# Side-chain swaps in a minibinder against a DUF4154 domain-containing protein

The binder covers a mostly helical surface of the DUF4154 domain-containing protein from Beggiatoa leptomitoformis, where nonpolar and aromatic side chains lie among charged ones. The starting design is a helical minibinder of 72 residues.

Target sequence: MLLVLHKHYFSILLLCLSYTNMLYAGDLSLSESQLKAMYLFRYSSFIEWTTEALTTNTFKICVFGENPFGKSLDLAVANETVNGLPIEALYINQQKNILGCHILFIAKSESAELDSILTLIQHSPILTVSDIKDFIHLGGMIEFYIRDNKVRFFINPDLSKGVGLRIDANLLRVGDIVTP

Starting binder: RDRLLDFFPPDEFRRFLLKAKDYTDPEEAAEFVLAVKEFVEESEGGGDDDDVKELEKELDKVLEKIEKKLKK

Modelled complex:
């Protein structure tokens, strides 16, 4: 009885380990991407947007550029709400479409355009998140990084507060606070 | 570790796991659940938290169900 379950778990585990090893050629592993997607969803529960920003039909978590999450972000937000709004994952490639977002993840593919992106939304109540190196020092609000094989993040609460975002103390306890 | 479970309580992981069982791509669902399992195992402090122990049992059950979908 248990031998059948053990054999099948072992096969699934080996497949997943093979995929993560094959994808480990860069800075991003598959499991790390999936954890980052879970963090993007969780930020919606620990940050308050302005009342004006929440007059939309959905709460929008946007990915700008090449999507690194596969379907993990879709899974994380499926059937979820924040402040009574359904959460919508959007995958966008044009800068004009970022102004409607509540959370904006800026993919590494957009590194060359980062300054124009951040300038466009610098006064908007949009939480900016990225794993672009030094994002927090380049005007970003949350930068993912890896330490001890764990996904961690820097957070700039002063910048976030400056656009009207209120960050819960429990999120600040998890992140590494930076004031560039 | 305890700070991370305040941010990611077991009920949130359970919600993710339930969605993963219903996803149409079982290979991606398995990868997601295994990433959650790795995260929970690395975040587990001393094993005296009953909520974490229950979540680990639920992770194993969800992996078993996804495995059945992989046969189809």
């Amino acid at each position: 009885m248990l031998l059948v379950l053990h054999k099948h778990y072992f096969s699934i585990l080996l497949l997943c380990l093979s995929y993560t090893n094959m994808l480990y050629a860069g800075d991003l592993s598959l499991s790390e991407s999936q954890l980052k997607a879970m963090y993007l969803f969780r930020y919606s529960s620990f940050i308050e947007w302005t009342t004006e920003a929440l007059t939309t039909n959905t709460f929008k978590i946007c990915v700008f550029g090449e999507n690194p999450f596969g379907k993990s972000l879709d899974l994380a937000v499926a059937n979820e709400t924040v402040n009574g709004l359904p959460i919508e994952a959007l995958y966008i490639n044009q800068q004009k479409n970022i102004l409607g977002c509540h959370i904006l993840f800026i993919a590494k593919s957009e590194s060359a355009e980062l300054d124009s992106i951040l300038t466009l939304i610098q006064h908007s109540p949009i939480l900016t998140v990225s794993d672009i190196k030094d994002f927090i020092h380049l005007g970003g609000m949350i930068e993912f990084y890896i330490r001890d094989n764990k996904v961690r993040f820097f957070i700039n609460p002063d910048l976030s507060k400056g656009v009207g975002l209120r960050i819960d103390a429990n999120l600040l306890r998890v992140g590494d606070i930076v004031t560039p | 570790r305890d700070r991370l479970l305040d941010f990611f309580p077991p009920d949130e992981f359970r919600r993710f796991l339930l969605k993963a069982k219903d996803y149409t791509d079982p290979e991606e669902a398995a990868e997601f659940v295994l990433a959650v399992k790795e995260f929970v195992e690395e975040s587990e402090g001393g094993g005296d938290d009953d909520d974490v122990k229950e979540l680990e049992k639920e992770l194993d059950k969800v992996l078993e169900k996804i495995e059945k979908k992989l046969k189809k």

All structures and outcomes here are computational predictions, which real binding may not follow. Each mutant is compared with the parent, the best design up to that point.

## F7Y + R15Y

The predicted effect of F7Y + R15Y is strongly negative. In the parent, binder Phe7 on helix 1 lies among target Tyr39, Arg42, Tyr43, Phe46, Leu171 and Val174, while binder Arg15 on helix 2 forms a salt bridge with target Glu80. The mutant cannot be placed reliably. A hydroxyl in a largely nonpolar pocket and a lost charge pair are both plausible causes.

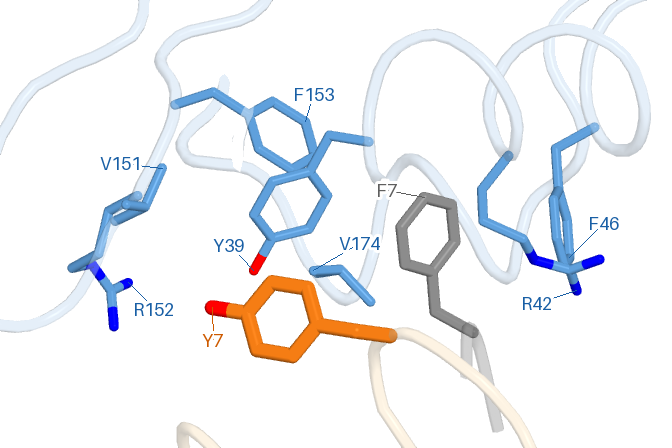
F7Y overlaid on the parent's pose near target Tyr39, Arg42 and Phe46, with the old side chain gray, the new one orange and target residues blue. Throughout, dashed lines are the polar contacts of just the one model drawn; the description keeps to bonds found in a majority of the models.

## F7I + E12G

F7I + E12G is expected to reduce affinity, and its binding mode is uncertain. Isoleucine keeps binder position 7 nonpolar, but glycine removes the salt bridge from binder Glu12 to target Arg42 and may loosen helix 2. The two effects cannot be separated here.

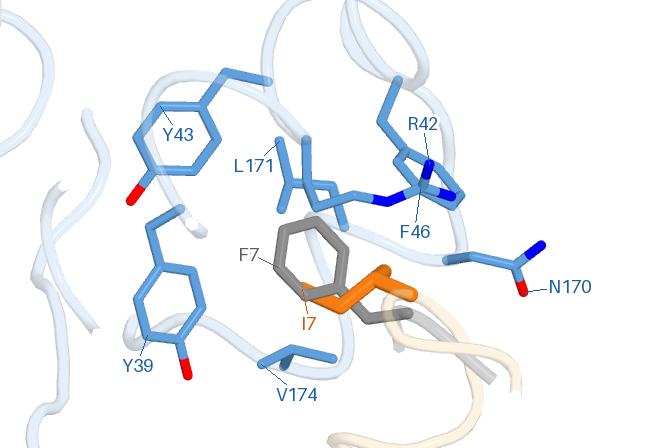
F7I with target Tyr39, Arg42, Phe46 and Leu171.

## R3P

R3P is predicted to be neutral, so the parent stays. Binder Arg3 rests against target Arg173 and hydrogen-bonds to its backbone, whereas proline only grazes Arg173 and Val174. With small gains and losses elsewhere, that hydrogen bond appears dispensable.

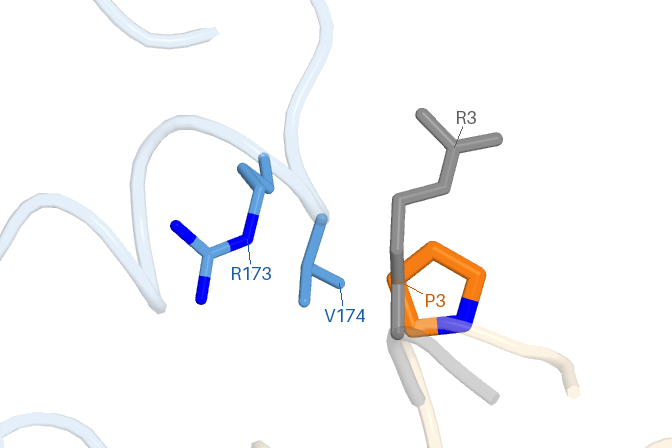
R3P with target Arg173 and Val174.

## E31S

E31S is favored by the calculation and becomes the parent. Binder Glu31, on helix 3, only brushes target Leu30 and Gln34, and serine remains just as marginal against Gln34. Binder Phe39 gains contact with target Tyr39. Removing a long, unpaired acid from the interface edge may help, although the contacts explain little.

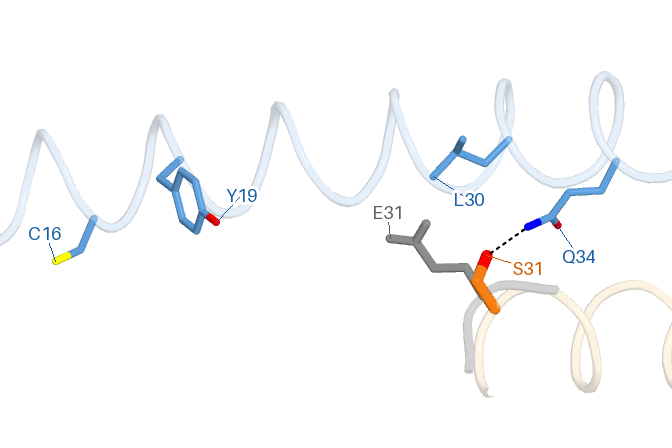
E31S with target Leu30 and Gln34.

## F13T + F16P

The calculation strongly disfavors F13T + F16P, which has no dependable placement. Both binder phenylalanines cover target Met38 in the parent, and Phe16 also reaches target Phe41. The swaps shrink this nonpolar face, and proline probably distorts helix 2 because it lacks a backbone NH.

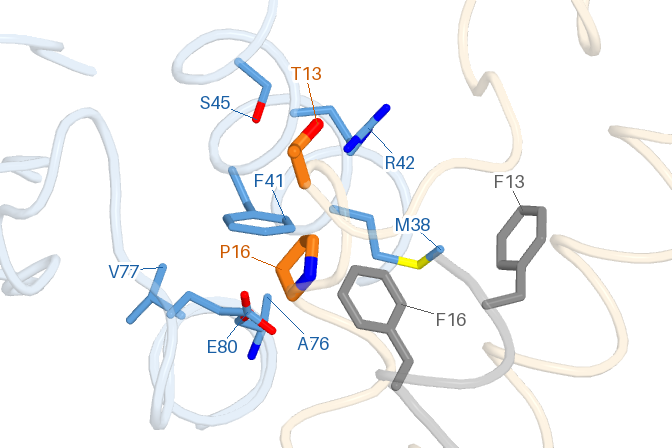
F13T and F16P overlaid on the parent's pose near target Met38, Phe41 and Ala76.

## R1D + F7Y

R1D + F7Y is predicted to be highly deleterious, again leaving the complex unresolved. Binder Arg1 makes only glancing contact with target Arg173, while Phe7 fills the nonpolar pocket. A second poor result with tyrosine suggests that its hydroxyl is unwelcome there, but the charge reversal at the binder's N-terminus could also contribute.

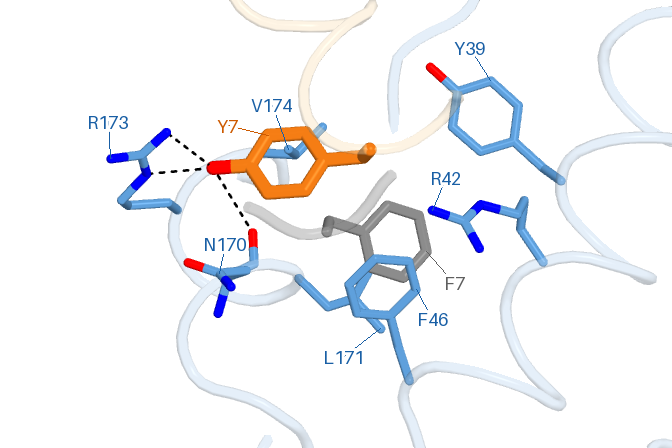
F7Y with target Tyr39, Arg42, Phe46 and Val174.

## D2V + F16Y + K19S

D2V + F16Y + K19S is expected to reduce affinity sharply, and no trustworthy arrangement emerges. Binder Asp2 has no persistent target contact. Binder Lys19, however, hydrogen-bonds to the backbone of target Leu75, Ala76 and Ala78 and pairs with Glu80, a network that serine is probably too short to span. Binder Tyr16 also adds polarity near target Met38.

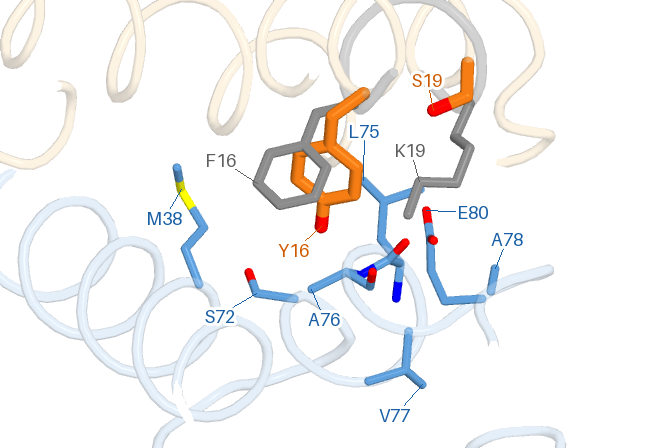
F16Y and K19S overlaid on the parent's pose near target Met38, Leu75, Ala76 and Glu80.

## R3P + F32W + A35V

The predicted effect of R3P + F32W + A35V is positive, and all three swaps are carried forward. On helix 3, binder Trp32 keeps the phenylalanine's contacts with target Met38 and Leu75 and adds Gln34 and Ser72. Binder Val35 meets target Ser31 and Leu35, where alanine meets Ser31 and Gln34. Binder Pro3 settles against target Arg173, and binder Tyr23 gains a hydrogen bond to target Asn79.

Since R3P alone is neutral in an earlier parent, fuller nonpolar packing along helix 3 is the likelier source of the gain, though neither swap there is isolated.

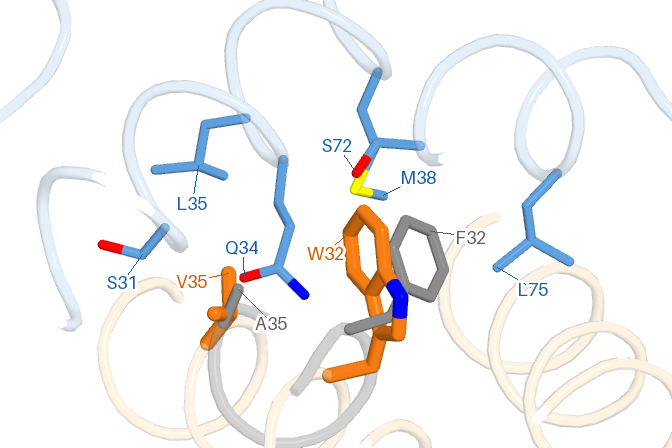
F32W and A35V with target Ser31, Gln34, Leu35, Met38, Ser72 and Leu75.

## F7V + R15Y

F7V + R15Y is strongly disfavored by the calculation and cannot be positioned with confidence. Valine may be too small for the pocket that binder Phe7 occupies. As in the first mutant, R15Y also removes a salt bridge to target Glu80, so that loss could underlie both results.

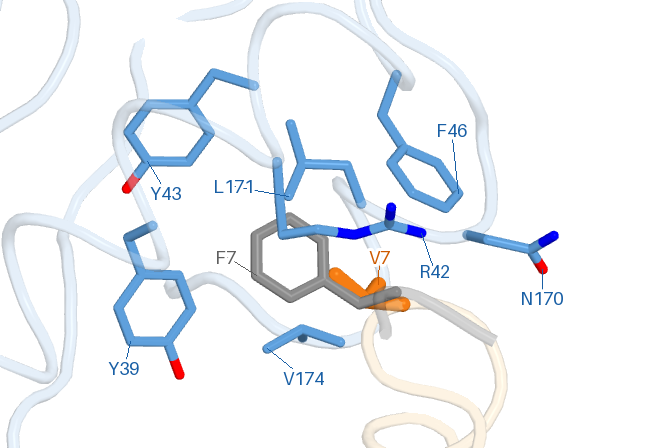
F7V with target Tyr39, Arg42, Phe46 and Leu171.

## F8Y + E12M

For F8Y + E12M, the predicted effect is negative. Binder Phe8, in the loop after helix 1, lies against target Met38 and Arg42; tyrosine instead contacts and hydrogen-bonds to target Tyr39. Binder Met12 touches target Phe41 and Arg42 but cannot keep the glutamate's salt bridge. Elsewhere, binder Glu42 pairs with target Lys150, and binder Tyr23 loses its bond to target Asn79. The new interactions apparently do not repay the old ones.

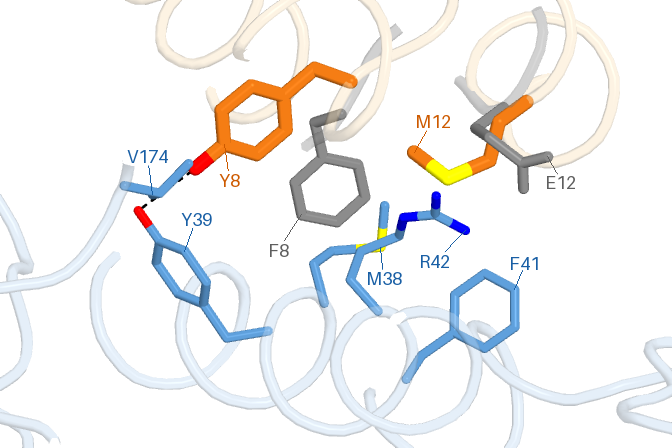
F8Y and E12M with target Met38, Tyr39, Phe41 and Arg42.

## F13L + F16L + K19E

A large drop in affinity is expected for F13L + F16L + K19E, whose placement is unreliable. The leucines replace binder rings that cover target Met38 but preserve their nonpolar character. Glutamate at binder position 19 is the more drastic change, since it cannot donate hydrogen bonds to the target backbone and would likely repel target Glu80.

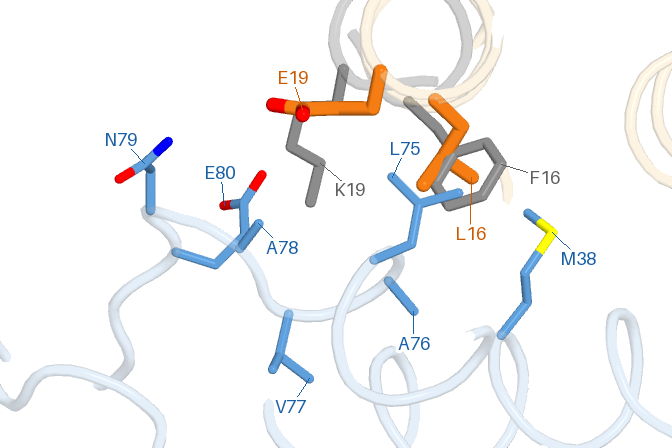
F16L and K19E with target Met38, Leu75, Ala78 and Glu80.

## F13L

On its own, F13L is predicted to be neutral and is not retained. Binder Phe13 leans on target Met38, which leucine hardly reaches. That contact therefore seems to matter little, and the preceding loss probably arises from the other swaps.

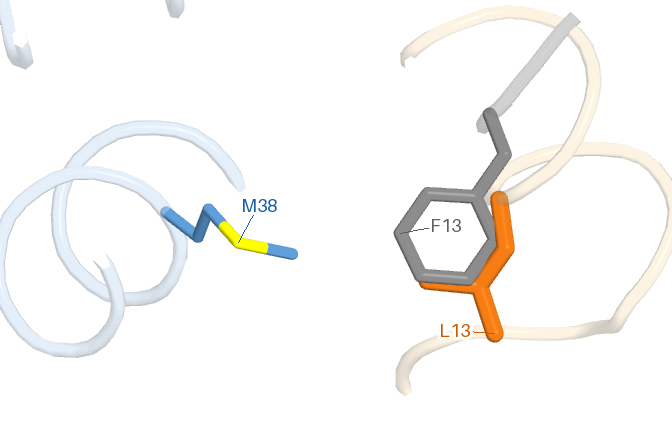
F13L with target Met38.

## F7I + F16L

F7I + F16L is expected to enhance affinity greatly and becomes the parent. Binder Ile7 keeps the backbone hydrogen bond to target Arg42 and the contacts with Arg42, Phe46, Leu171 and Val174, exchanging Tyr39 and Tyr43 for Asn170. Binder Leu16 retains target Met38 and Leu75 but gives up Ala76.

Compact aliphatic side chains may let the helices seat better, although the credit cannot be divided. Both swaps also occur in disfavored mutants, which casts suspicion on their partners there, E12G and K19E, with the caveat that the backgrounds differ.

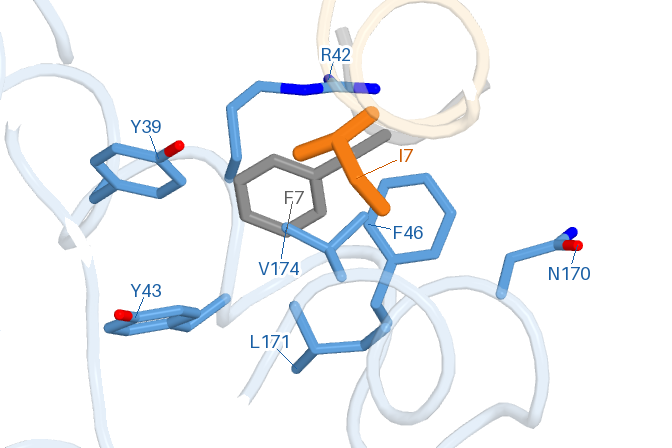
F7I with target Arg42, Phe46, Asn170, Leu171 and Val174.

## I7V + K19G

The calculation predicts I7V + K19G to be severely deleterious, with no well-defined complex. Valine takes a carbon out of the pocket held by binder Ile7. Glycine removes the entire lysine network with the target backbone and Glu80, and may destabilize helix 2. Either swap could be responsible.

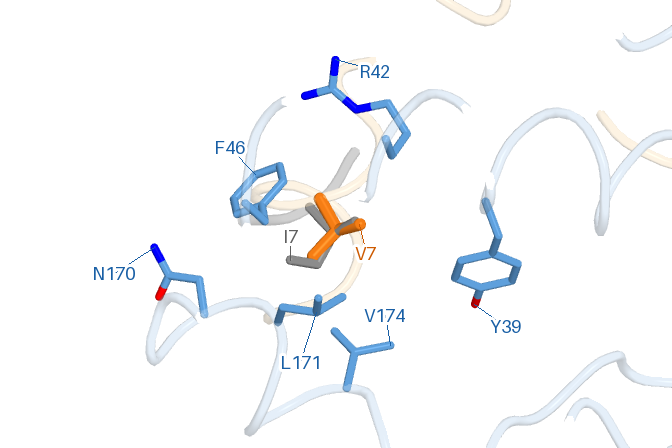
I7V with target Arg42, Phe46, Leu171 and Val174.

## R1N

R1N has a strongly negative predicted effect. Neither arginine nor asparagine at the binder's N-terminus holds a steady contact with the target. Binder Tyr23 loses target Ala78 and binder Val35 loses target Gln34, but these distant changes do not explain so large a result.

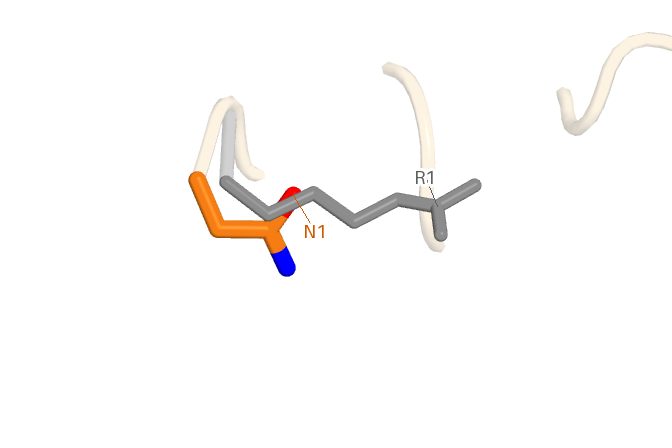
R1N, with no target residue near enough to be drawn.

## F13L + E27R + W32F

F13L + E27R + W32F is heavily disfavored by the calculation. Binder positions 13 and 27 have little or no target contact before or after. Binder Trp32 spans target Gln34, Met38, Ser72 and Leu75, whereas phenylalanine keeps only Leu75. Binder Leu16 also loses target Met38 and Leu75, despite small gains elsewhere. The larger ring plausibly supports this whole patch, though a contribution from the other swaps is not excluded.

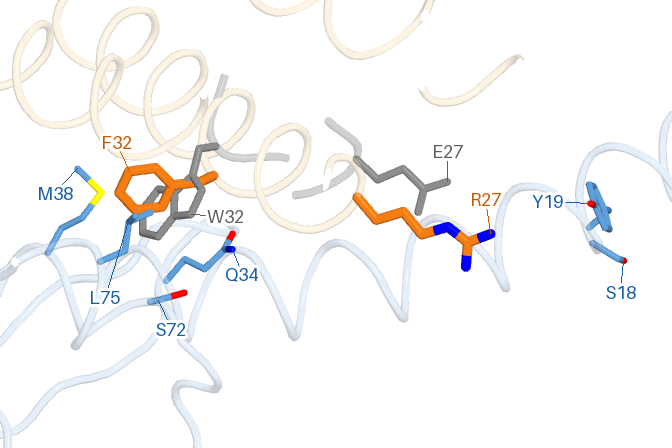
W32F and E27R with target Gln34, Met38, Ser72 and Leu75.

## Final design and target preferences

The best design is the F7I + F16L mutant, which carries R3P + F7I + F16L + E31S + F32W + A35V relative to the start. It is predicted to bind far better than the starting design, through a confidently modelled interface.

Final binder: RDPLLDIFPPDEFRRLLLKAKDYTDPEEAASWVLVVKEFVEESEGGGDDDDVKELEKELDKVLEKIEKKLKK

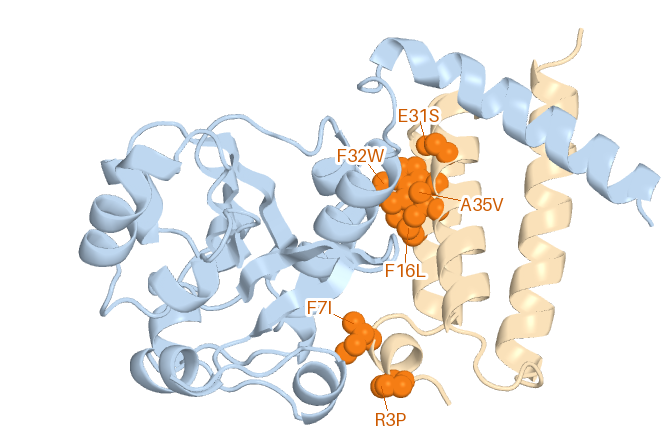
The final complex, with the target pale blue, the binder pale orange and the side chains that differ from the start as orange spheres.

The predictions favor nonpolar cover over two target patches. The pocket around target Phe46, Leu171 and Val174 suits isoleucine at binder position 7 and also accepts phenylalanine. The surface around target Met38 and Leu75 suits binder Phe8, Leu16 and the broad ring of Trp32, with Val35 alongside. At the edge, binder Ser31 is preferred to glutamate and hydrogen-bonds to target Gln34 in the final model. Binder positions 3 and 13 tolerate proline and leucine, respectively.

The predictions also favor keeping complementary charges: binder Asp6 with target Arg173, binder Glu12 with target Arg42, and binder Arg15 and Lys19 with target Glu80, the lysine also bonding to the target backbone. They argue against replacing binder Glu12, Arg15 or Lys19, and against tyrosine or valine at position 7, tyrosine at 8, and proline or tyrosine at 16, although all of this evidence comes from combined swaps. Binder Arg1 is also best kept, for reasons the modelled contacts do not reveal.